# Fitting an antibody to the helices of a DUF4142 protein

The surface this antibody covers is mostly helical, with lysines and arginines lying among acidic residues and small hydrophobic patches. It belongs to our target, a DUF4142 domain-containing protein from Flavobacterium. Every structure and outcome here is computed; none is measured.

Target sequence: MKKIFALLTLFFAFTMNVSAQDKGNVNELAKADIALLGKTVKLTAQDQTNLTALFAKKHEVLSTPNLSEERKKVVIKSIDAKLRATLSSENMAKVDANPELLKQLTQH

Starting antibody Fv: VH: EVQLVQSGAEVKKPGSSVKVSCKASGYTFTYYYMHWVRQAPGQGLEWIGEINAYNGNTNYNQKFKDRATLTVDKSTSTAYMELSSLRSEDTAVYYCARWTYSFDDGGVLDIWGQGTLVTVSS VL: DIQMTQSPSSVSASVGDRVTITCKASQGISNYLAWYQQKPGKSPKLLIYAANNLQSGVPSRFSDSGSGTDFTLTISSLQPEDFATYFCQQTYSDPETFGGGTKVEIK

The two are predicted to dock like this:
Amino acid sequence: MKKIFALLTLFFAFTMNVSAQDKGNVNELAKADIALLGKTVKLTAQDQTNLTALFAKKHEVLSTPNLSEERKKVVIKSIDAKLRATLSSENMAKVDANPELLKQLTQH
Amino acid sequence: EVQLVQSGAEVKKPGSSVKVSCKASGYTFTYYYMHWVRQAPGQGLEWIGEINAYNGNTNYNQKFKDRATLTVDKSTSTAYMELSSLRSEDTAVYYCARWTYSFDDGGVLDIWGQGTLVTVSS
Amino acid sequence: DIQMTQSPSSVSASVGDRVTITCKASQGISNYLAWYQQKPGKSPKLLIYAANNLQSGVPSRFSDSGSGTDFTLTISSLQPEDFATYFCQQTYSDPETFGGGTKVEIK
Repeated sequence: MKKIFALLTLFFAFTMNVSAQDKGNVNELAKADIALLGKTVKLTAQDQTNLTALFAKKHEVLSTPNLSEERKKVVIKSIDAKLRATLSSENMAKVDANPELLKQLTQH
Repeated sequence: EVQLVQSGAEVKKPGSSVKVSCKASGYTFTYYYMHWVRQAPGQGLEWIGEINAYNGNTNYNQKFKDRATLTVDKSTSTAYMELSSLRSEDTAVYYCARWTYSFDDGGVLDIWGQGTLVTVSS
Repeated sequence: DIQMTQSPSSVSASVGDRVTITCKASQGISNYLAWYQQKPGKSPKLLIYAANNLQSGVPSRFSDSGSGTDFTLTISSLQPEDFATYFCQQTYSDPETFGGGTKVEIK
């Protein structure tokens, strides 16, 4: 049912448009970040929308060929700052108490 | 209102150290990186480094890596910059500045402290 | 490190003049550039970032343009309070680096 439709959709997207598939890849990775974050905090619908865009941008930039370490540092701190500005102080405290989660959300 | 208030001017001898404080108010201190920038008399701006106010992680301009130490005290919302082995060319105004993100995956220095003049003379 | 070359180093202009300041990066920085104004004896003040994002309270006579390596700050009609030194800054990669500054003097 859902598995079968998801497989058919992925196969269809792969054969139809490489550019659309590239954008779908960063969105799928962003959804995985949202799912990972959601194990620790409860997100509003608006938070999910804003954070999906944030994480998609992260994956797009981090996938840049020959990304310098110096540029990556700027990206990491930007993602960290935006995450803190988006989450409530209560939810951010839960994320801060989980250093591996924070590292995964901001650096990978 | 968001403010960064720095410690007062200092006169130092060559070979000594200076520690400049920067007290933040009007915002959540641990949510922003703090940057340090200096300006020698009549000169441009030079980036010293940055610190994550939550976890204390730092990145330094390679020029300063062996002499500069950035720290924070979360309980007082205060950032510190220490510069050791002072020389006459370290005479400058030292600024703290809050780094904040922009629309893209970069940021800007949106709030600056008033500056701290450090004079190194024999 | 990314070098930021700013020109001219100074300009003398009259009230009402159009003033143009340029900033060139030693490598591509996309649009990750900010402009700061510094009045004598004061700390720098953020004016504009990332292609015409004016900081709150900055008059609309200030604009910027450019992408890649070549950037321009424009003051469309110079006012007496615009006497200051202007700095560009690349925010693309560490270390964040600044241009040498442009001193705008009122004739």

Numbering runs sequentially along each chain. Antibody residues are labelled heavy-chain or light-chain, and numbered residues without that label are the target's. Each mutant is compared with the template, the best design so far, and its mutations carry forward only if it improves on that design.

## CDR-H3 and the surrounding loops

The mutation W99Y replaces heavy-chain Trp99, which rests against the target's Lys77 and Ser78 from CDR-H3. Would this mutant bind more weakly than the template, or more strongly?

Prediction: More weakly, most likely. The mutant cannot be placed reliably on the target, so its contacts are unknown. Tyrosine's smaller ring may cover this part of the helix less well.

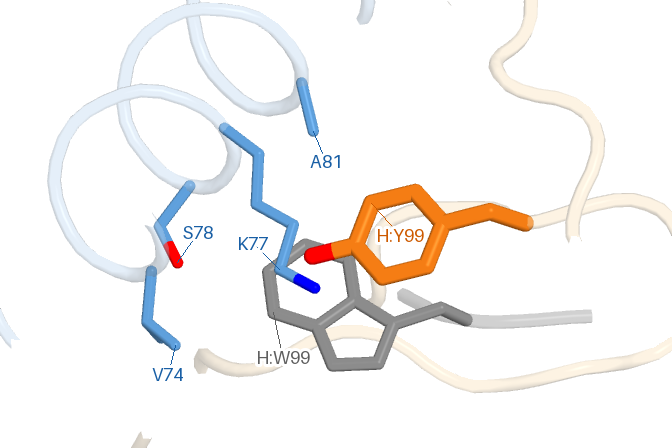
Heavy-chain W99Y beside Lys77 and Ser78, with the old side chain gray, the new one orange and target residues blue. Only one of the repeated predictions is pictured each time, with dashes for its possible hydrogen bonds; the discussion ignores those that don't recur across predictions.

Heavy-chain Y31N + light-chain T91S alters two marginal contacts: the CDR-H1 tyrosine grazes Ala81, Arg84 and Ser89, and the CDR-L3 threonine grazes Arg71 and Val74. Does the antibody now bind more or less avidly?

Prediction: Apparently neither; binding looks unchanged. The asparagine lies against Arg84 and hydrogen-bonds to its backbone, while the serine stays peripheral. CDR-H3 trades some contacts for others, so gains and losses may cancel.

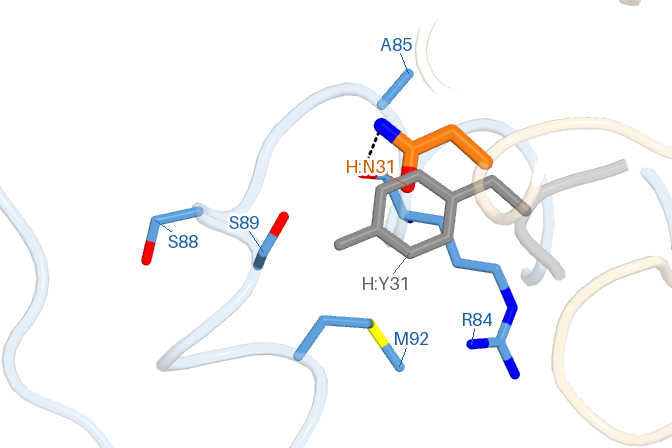
Heavy-chain Y31N near Arg84, Ala85 and Ser89.

In heavy-chain G106R + light-chain Y92E, the original CDR-H3 glycine skims Val74 and Ser78. The CDR-L3 tyrosine leans on Arg71 and offers it a backbone hydrogen bond. Does the pair strengthen, weaken or preserve binding?

Prediction: Weakens, by this estimate. No dependable arrangement emerges. Arginine may crowd the helix, or glutamate may sacrifice useful aromatic packing, but the two effects cannot be separated.

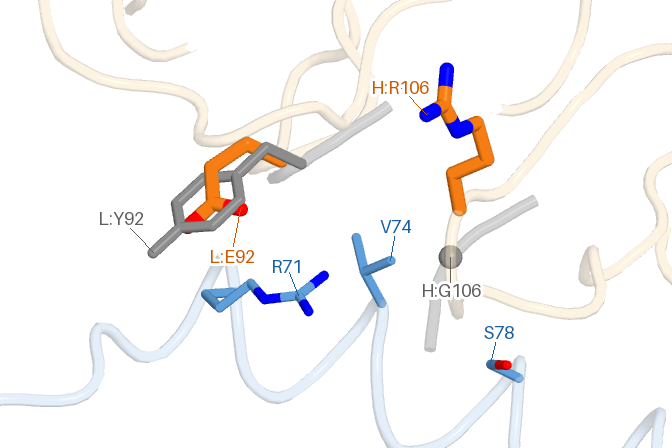
Heavy-chain G106R + light-chain Y92E, laid onto the template's pose near Arg71, Val74 and Ser78.

Heavy-chain Y101A removes a CDR-H3 ring that lies across Ala81, Lys82 and Ala85. Does that compromise binding?

Prediction: It doesn't; it strengthens it, and this mutant becomes the template. Alanine sits against Lys82 and hydrogen-bonds to it through its own backbone. Heavy-chain Phe103 and Asp104 give up their backbone bonds to that lysine, while heavy-chain Tyr33 gains contact with Asp80. A small residue probably lets the loop settle more comfortably.

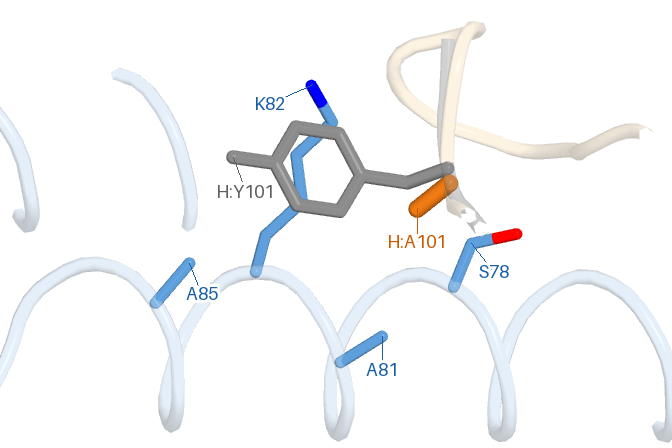
Heavy-chain Y101A beside Ala81, Lys82 and Ala85.

Heavy-chain Y31W+G106N enlarges two residues. In the new template, the tyrosine touches Arg84 and hydrogen-bonds to the Ser89 backbone, while the glycine's backbone bonds to Ser78. What happens to binding?

Prediction: It probably deteriorates sharply. The modelled complex is too uncertain to show contacts. There may be little room for a side chain beside Ser78, though the bulky tryptophan could also be responsible.

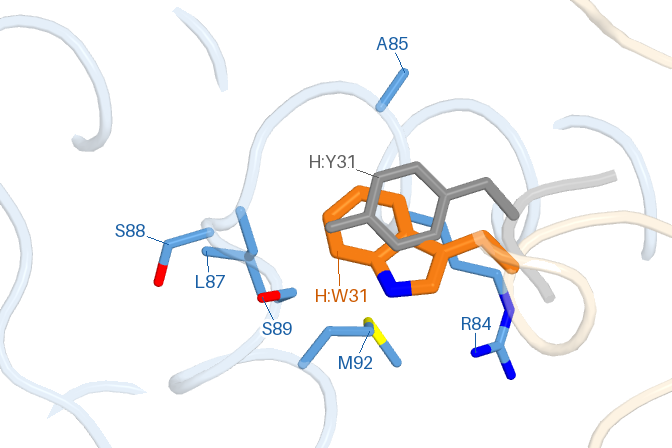
Heavy-chain Y31W near Arg84, Leu87 and Ser89.

Heavy-chain A101D puts an acid where alanine meets Lys82. Would this mutant bind more weakly than the template, or more strongly?

Prediction: More weakly, most likely. Aspartate forms a salt bridge with Lys82 and a hydrogen bond to Ser78, but heavy-chain Asp104 loses its own bridge to that lysine. The charge pairing merely moves, perhaps without repaying the cost of stripping water from another carboxylate.

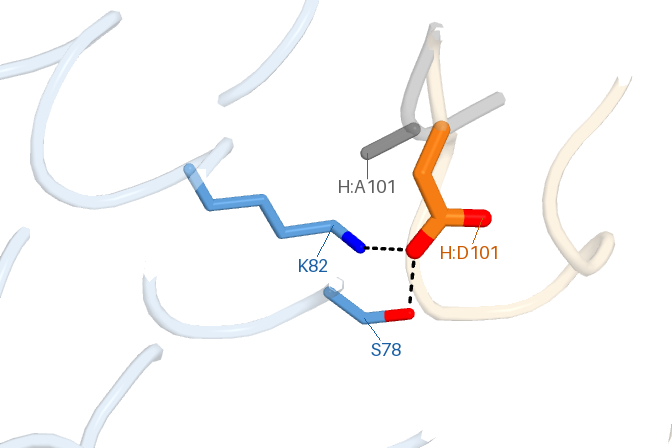
Heavy-chain A101D by Ser78 and Lys82, with the template laid onto the new pose.

## Around Lys77, Asp80 and Asp96

Heavy-chain N52V + light-chain D94P changes two hydrogen-bonding residues. The CDR-H2 asparagine bonds to Asp80, and the CDR-L3 aspartate pairs backbone to backbone with Glu70. Afterwards, does the antibody bind more or less avidly?

Prediction: Less avidly, it seems. Valine finds no lasting contact, and heavy-chain Tyr33 loses touch with Asp80. Proline rests on Glu70 without the backbone bond, as expected of a residue lacking an amide hydrogen. Either mutation could account for the decline.

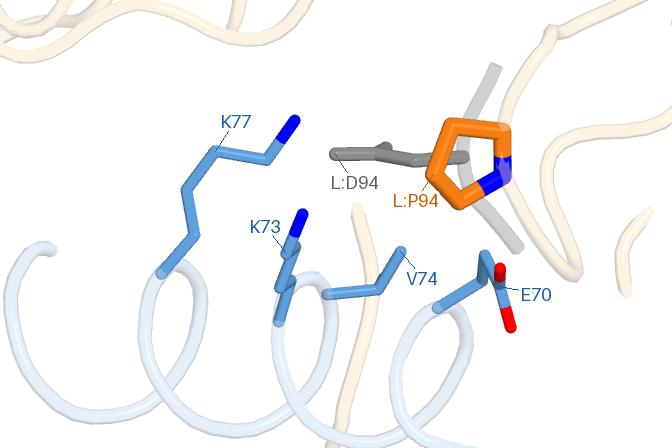
Light-chain D94P beside Glu70 and Lys73.

Heavy-chain N52D changes only the asparagine that bonds to Asp80, keeping its shape. What is the best estimate: is binding strengthened, weakened or preserved?

Prediction: Weakened, by this estimate. The new carboxylate sits close to Asp80, so repulsion probably replaces the hydrogen bond. Heavy-chain Tyr33 again leaves Asp80, and heavy-chain Asp104 loses its bridge to Lys82.

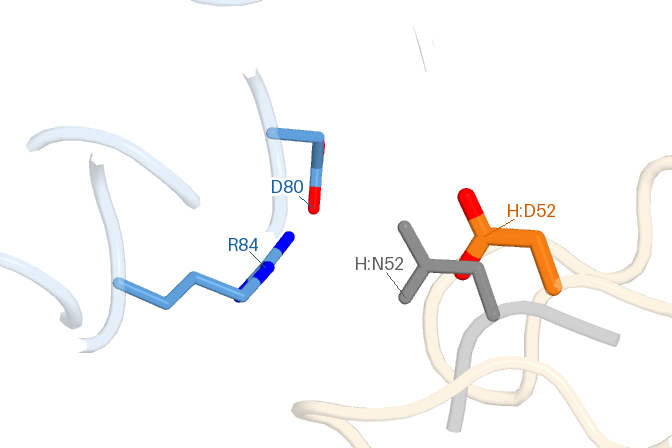
Heavy-chain N52D near Asp80 and Arg84.

Heavy-chain W99A cuts the tryptophan covering Lys77 and Ser78 down to a methyl group. Is binding compromised?

Prediction: Yes, severely. No trustworthy placement is found. With tyrosine plainly worse and alanine far worse, this position appears to need a broad aromatic surface.

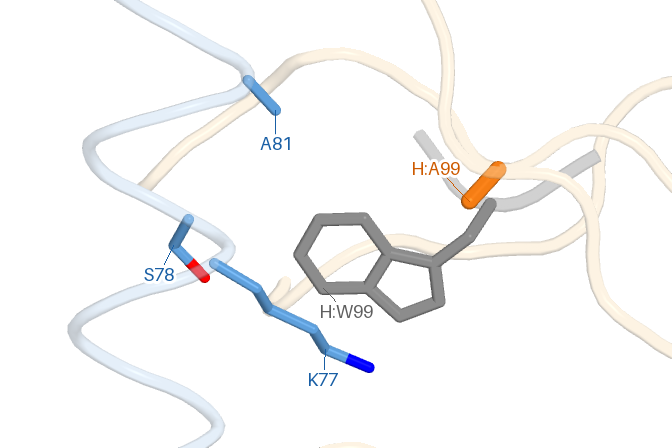
Heavy-chain W99A beside Lys77, Ser78 and Ala81.

Heavy-chain Y54G deletes a CDR-H2 side chain that presses against Asp96. What happens to binding when the antibody carries it?

Prediction: It probably improves greatly, making this the template. Glycine hardly reaches Arg84 or Asp96, but heavy-chain Asn52 gains a hydrogen bond to Arg84. Heavy-chain Asp104 also swaps its salt bridge with Lys82 for a backbone bond. The ring may have been keeping its neighbors from fitting well.

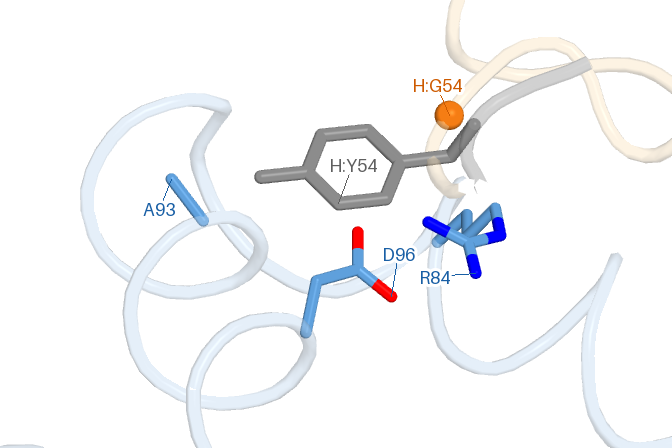
Heavy-chain Y54G near Arg84 and Asp96.

Next door, heavy-chain N55R replaces an asparagine that touches and hydrogen-bonds to Asp96. Would binding be weaker than the template's, or stronger?

Prediction: Much weaker, most likely. Arginine reaches Leu102 and bonds to the Asp96 backbone without forming a salt bridge, and heavy-chain Asn52 loses its bond to Arg84. A long, positive side chain may disturb that nearby target arginine.

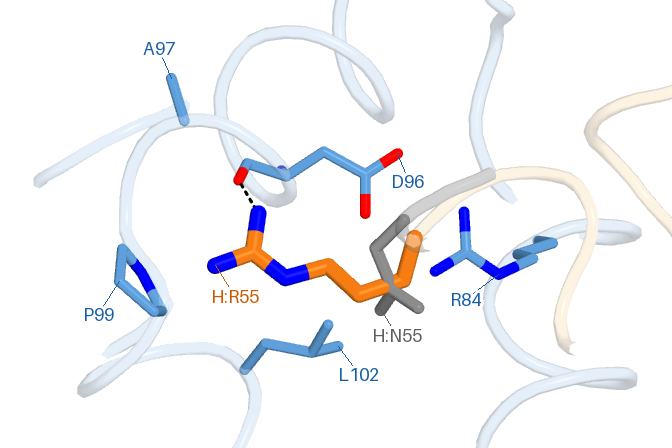
Heavy-chain N55R among Arg84, Asp96 and Leu102, with the template laid onto the new pose.

Heavy-chain Y33D substitutes an acid for the CDR-H1 ring lying on Lys77 and Asp80. Does the antibody then bind more or less avidly?

Prediction: Far less avidly, it seems. Aspartate scarcely meets Lys77, and light-chain Glu96 loses its salt bridge to that lysine. A short acid probably cannot replace the ring's packing, and nearby Asp80 may repel it.

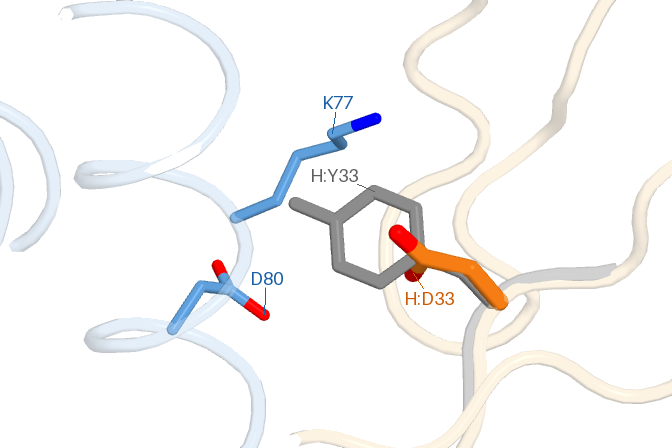
Heavy-chain Y33D beside Lys77 and Asp80.

## The flanks of the interface

Heavy-chain Y31R+D104W replaces a CDR-H1 tyrosine now touching Ser89 and a CDR-H3 aspartate whose backbone bonds to Ser78 and Lys82. Does it strengthen, weaken or preserve binding?

Prediction: Strengthens, by this estimate, and both mutations join the template. Arginine hydrogen-bonds to the backbones of Arg84, Ala85 and Leu87, at a helix end where exposed carbonyls suit a positive charge. Tryptophan nestles against Leu54, Lys57, Ile79 and Lys82, whose hydrocarbon portions suit a large ring. Both look useful, but neither is tested alone.

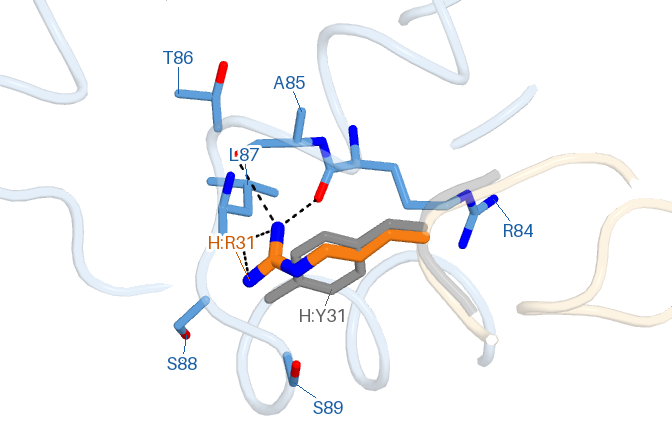
Heavy-chain Y31R near Arg84, Ala85 and Leu87.

Light-chain T91Y enlarges the CDR-L3 threonine that only brushes Arg71 and Val74. Does it compromise binding?

Prediction: No, binding is intact and about level. Tyrosine makes the same glancing contacts, suggesting that its extra bulk adds little to the interface.

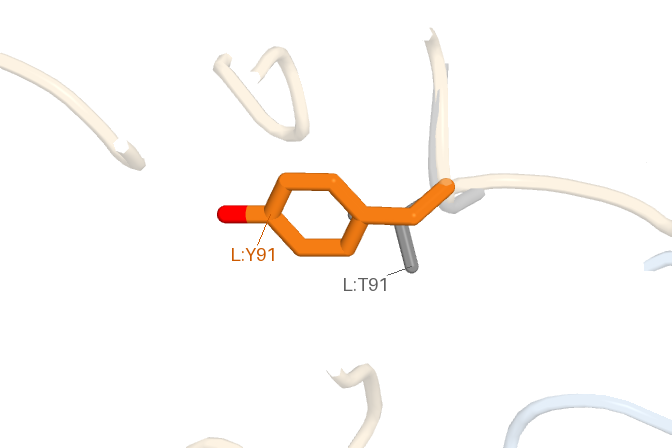
Light-chain T91Y, with no target residue close enough to draw.

Light-chain T91Y+D94L combines that mutation with replacement of an aspartate that touches Lys73 and shares a backbone bond with Glu70. What happens to binding?

Prediction: It probably stays level. Leucine keeps both contacts and adds Val74, while the tyrosine remains peripheral. Heavy-chain Ala101 loses its backbone bond to Lys82, possibly offsetting the added packing.

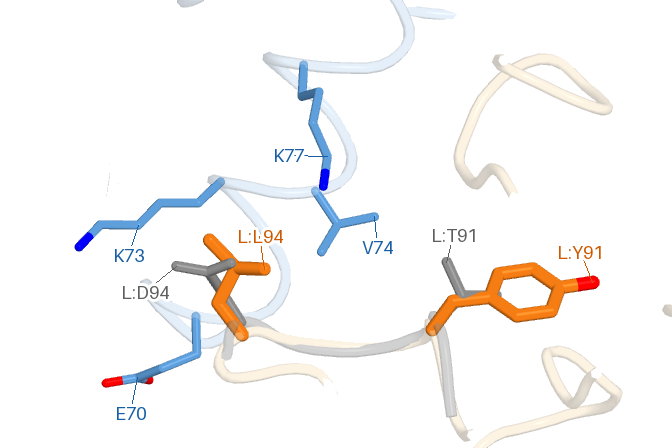
Light-chain T91Y+D94L with Glu70, Lys73 and Val74.

Light-chain D94W puts a much larger residue at the same spot beside Glu70 and Lys73. Would this mutant bind more weakly or more strongly?

Prediction: Probably neither; roughly equal. Tryptophan lies against both residues and retains the backbone bond to Glu70. The backbone seems to matter more here than the side chain.

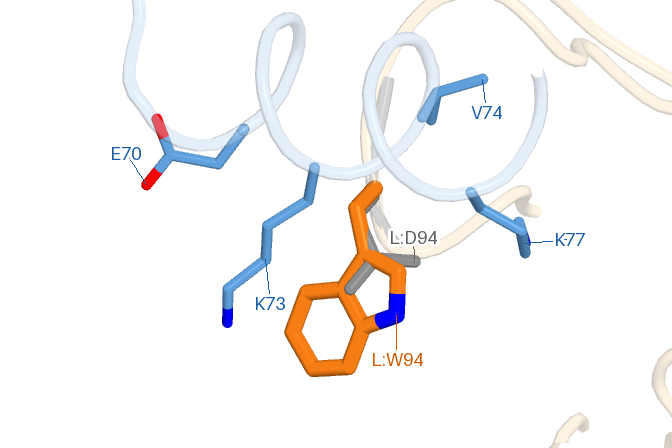
Light-chain D94W beside Glu70 and Lys73.

Back in CDR-H2, heavy-chain N55S shortens the asparagine bonded to Asp96. Does the antibody bind more or less avidly?

Prediction: Apparently neither; binding looks unchanged. Serine makes only faint contact with Arg84, Asp96 and Leu102, and CDR-H3 loosens at Leu54 and Lys82. The Asp96 bond therefore looks dispensable, which suggests that arginine's trouble here comes from its size or charge.

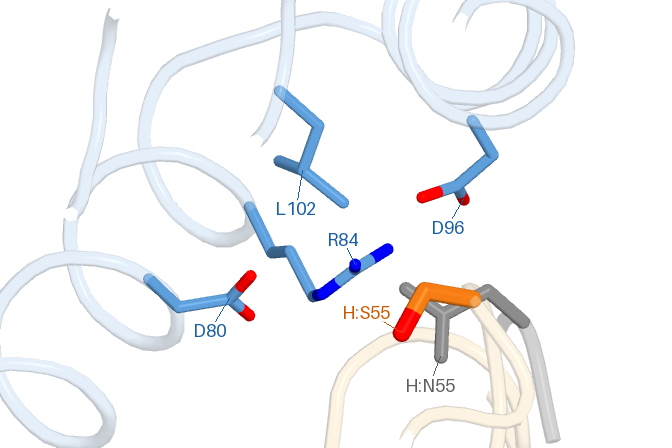
Heavy-chain N55S near Arg84, Asp96 and Leu102.

## The whole interface

The best design carries heavy-chain Y31R+Y54G+Y101A+D104W with an unchanged light chain. It is predicted to bind far better than the start, and its interface is modelled with confidence.

Final sequence: VH: EVQLVQSGAEVKKPGSSVKVSCKASGYTFTRYYMHWVRQAPGQGLEWIGEINAGNGNTNYNQKFKDRATLTVDKSTSTAYMELSSLRSEDTAVYYCARWTASFWDGGVLDIWGQGTLVTVSS VL: DIQMTQSPSSVSASVGDRVTITCKASQGISNYLAWYQQKPGKSPKLLIYAANNLQSGVPSRFSDSGSGTDFTLTISSLQPEDFATYFCQQTYSDPETFGGGTKVEIK

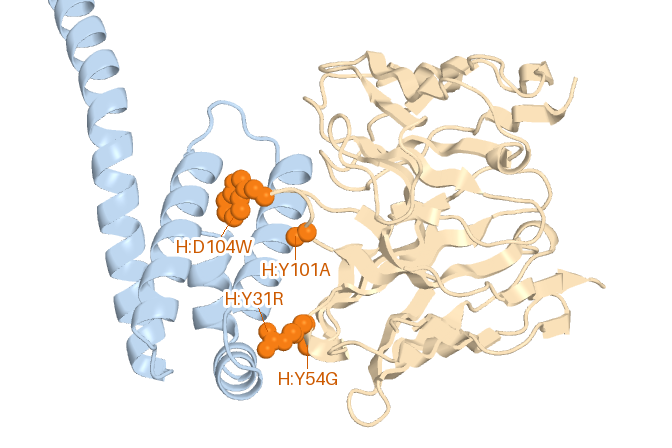
The final complex, with the target pale blue, the antibody pale orange and side chains that differ from the start as orange spheres.

What does this target want? The predictions favor aromatic cover for Lys77, supplied by heavy-chain Trp99 and Tyr33, and a neutral hydrogen-bonding partner for Asp80 and Arg84, supplied by heavy-chain Asn52. Salt bridges from heavy-chain Glu50 to Lys77 and heavy-chain Asp105 to Arg71 accompany these, though no mutant tests them.

They also favor small residues where the loops approach the target: heavy-chain Gly54 and Ala101 both outperform tyrosine. Larger residues are favored as a pair in heavy-chain Arg31, at the helix end, and heavy-chain Trp104, on the patch around Leu54 and Ile79. Light-chain positions 91 and 94 accept several side chains without predicted gain, and heavy-chain position 55 accepts serine.

The predictions argue against shrinking heavy-chain Trp99, placing aspartate at heavy-chain positions 33, 52 or 101, or putting arginine at heavy-chain position 55. More tentatively, since the evidence comes from paired mutations, they favor keeping heavy-chain Gly106 and light-chain Tyr92, and avoiding proline at light-chain position 94. On this surface, a nearby opposite charge is not reason enough to add a charged residue.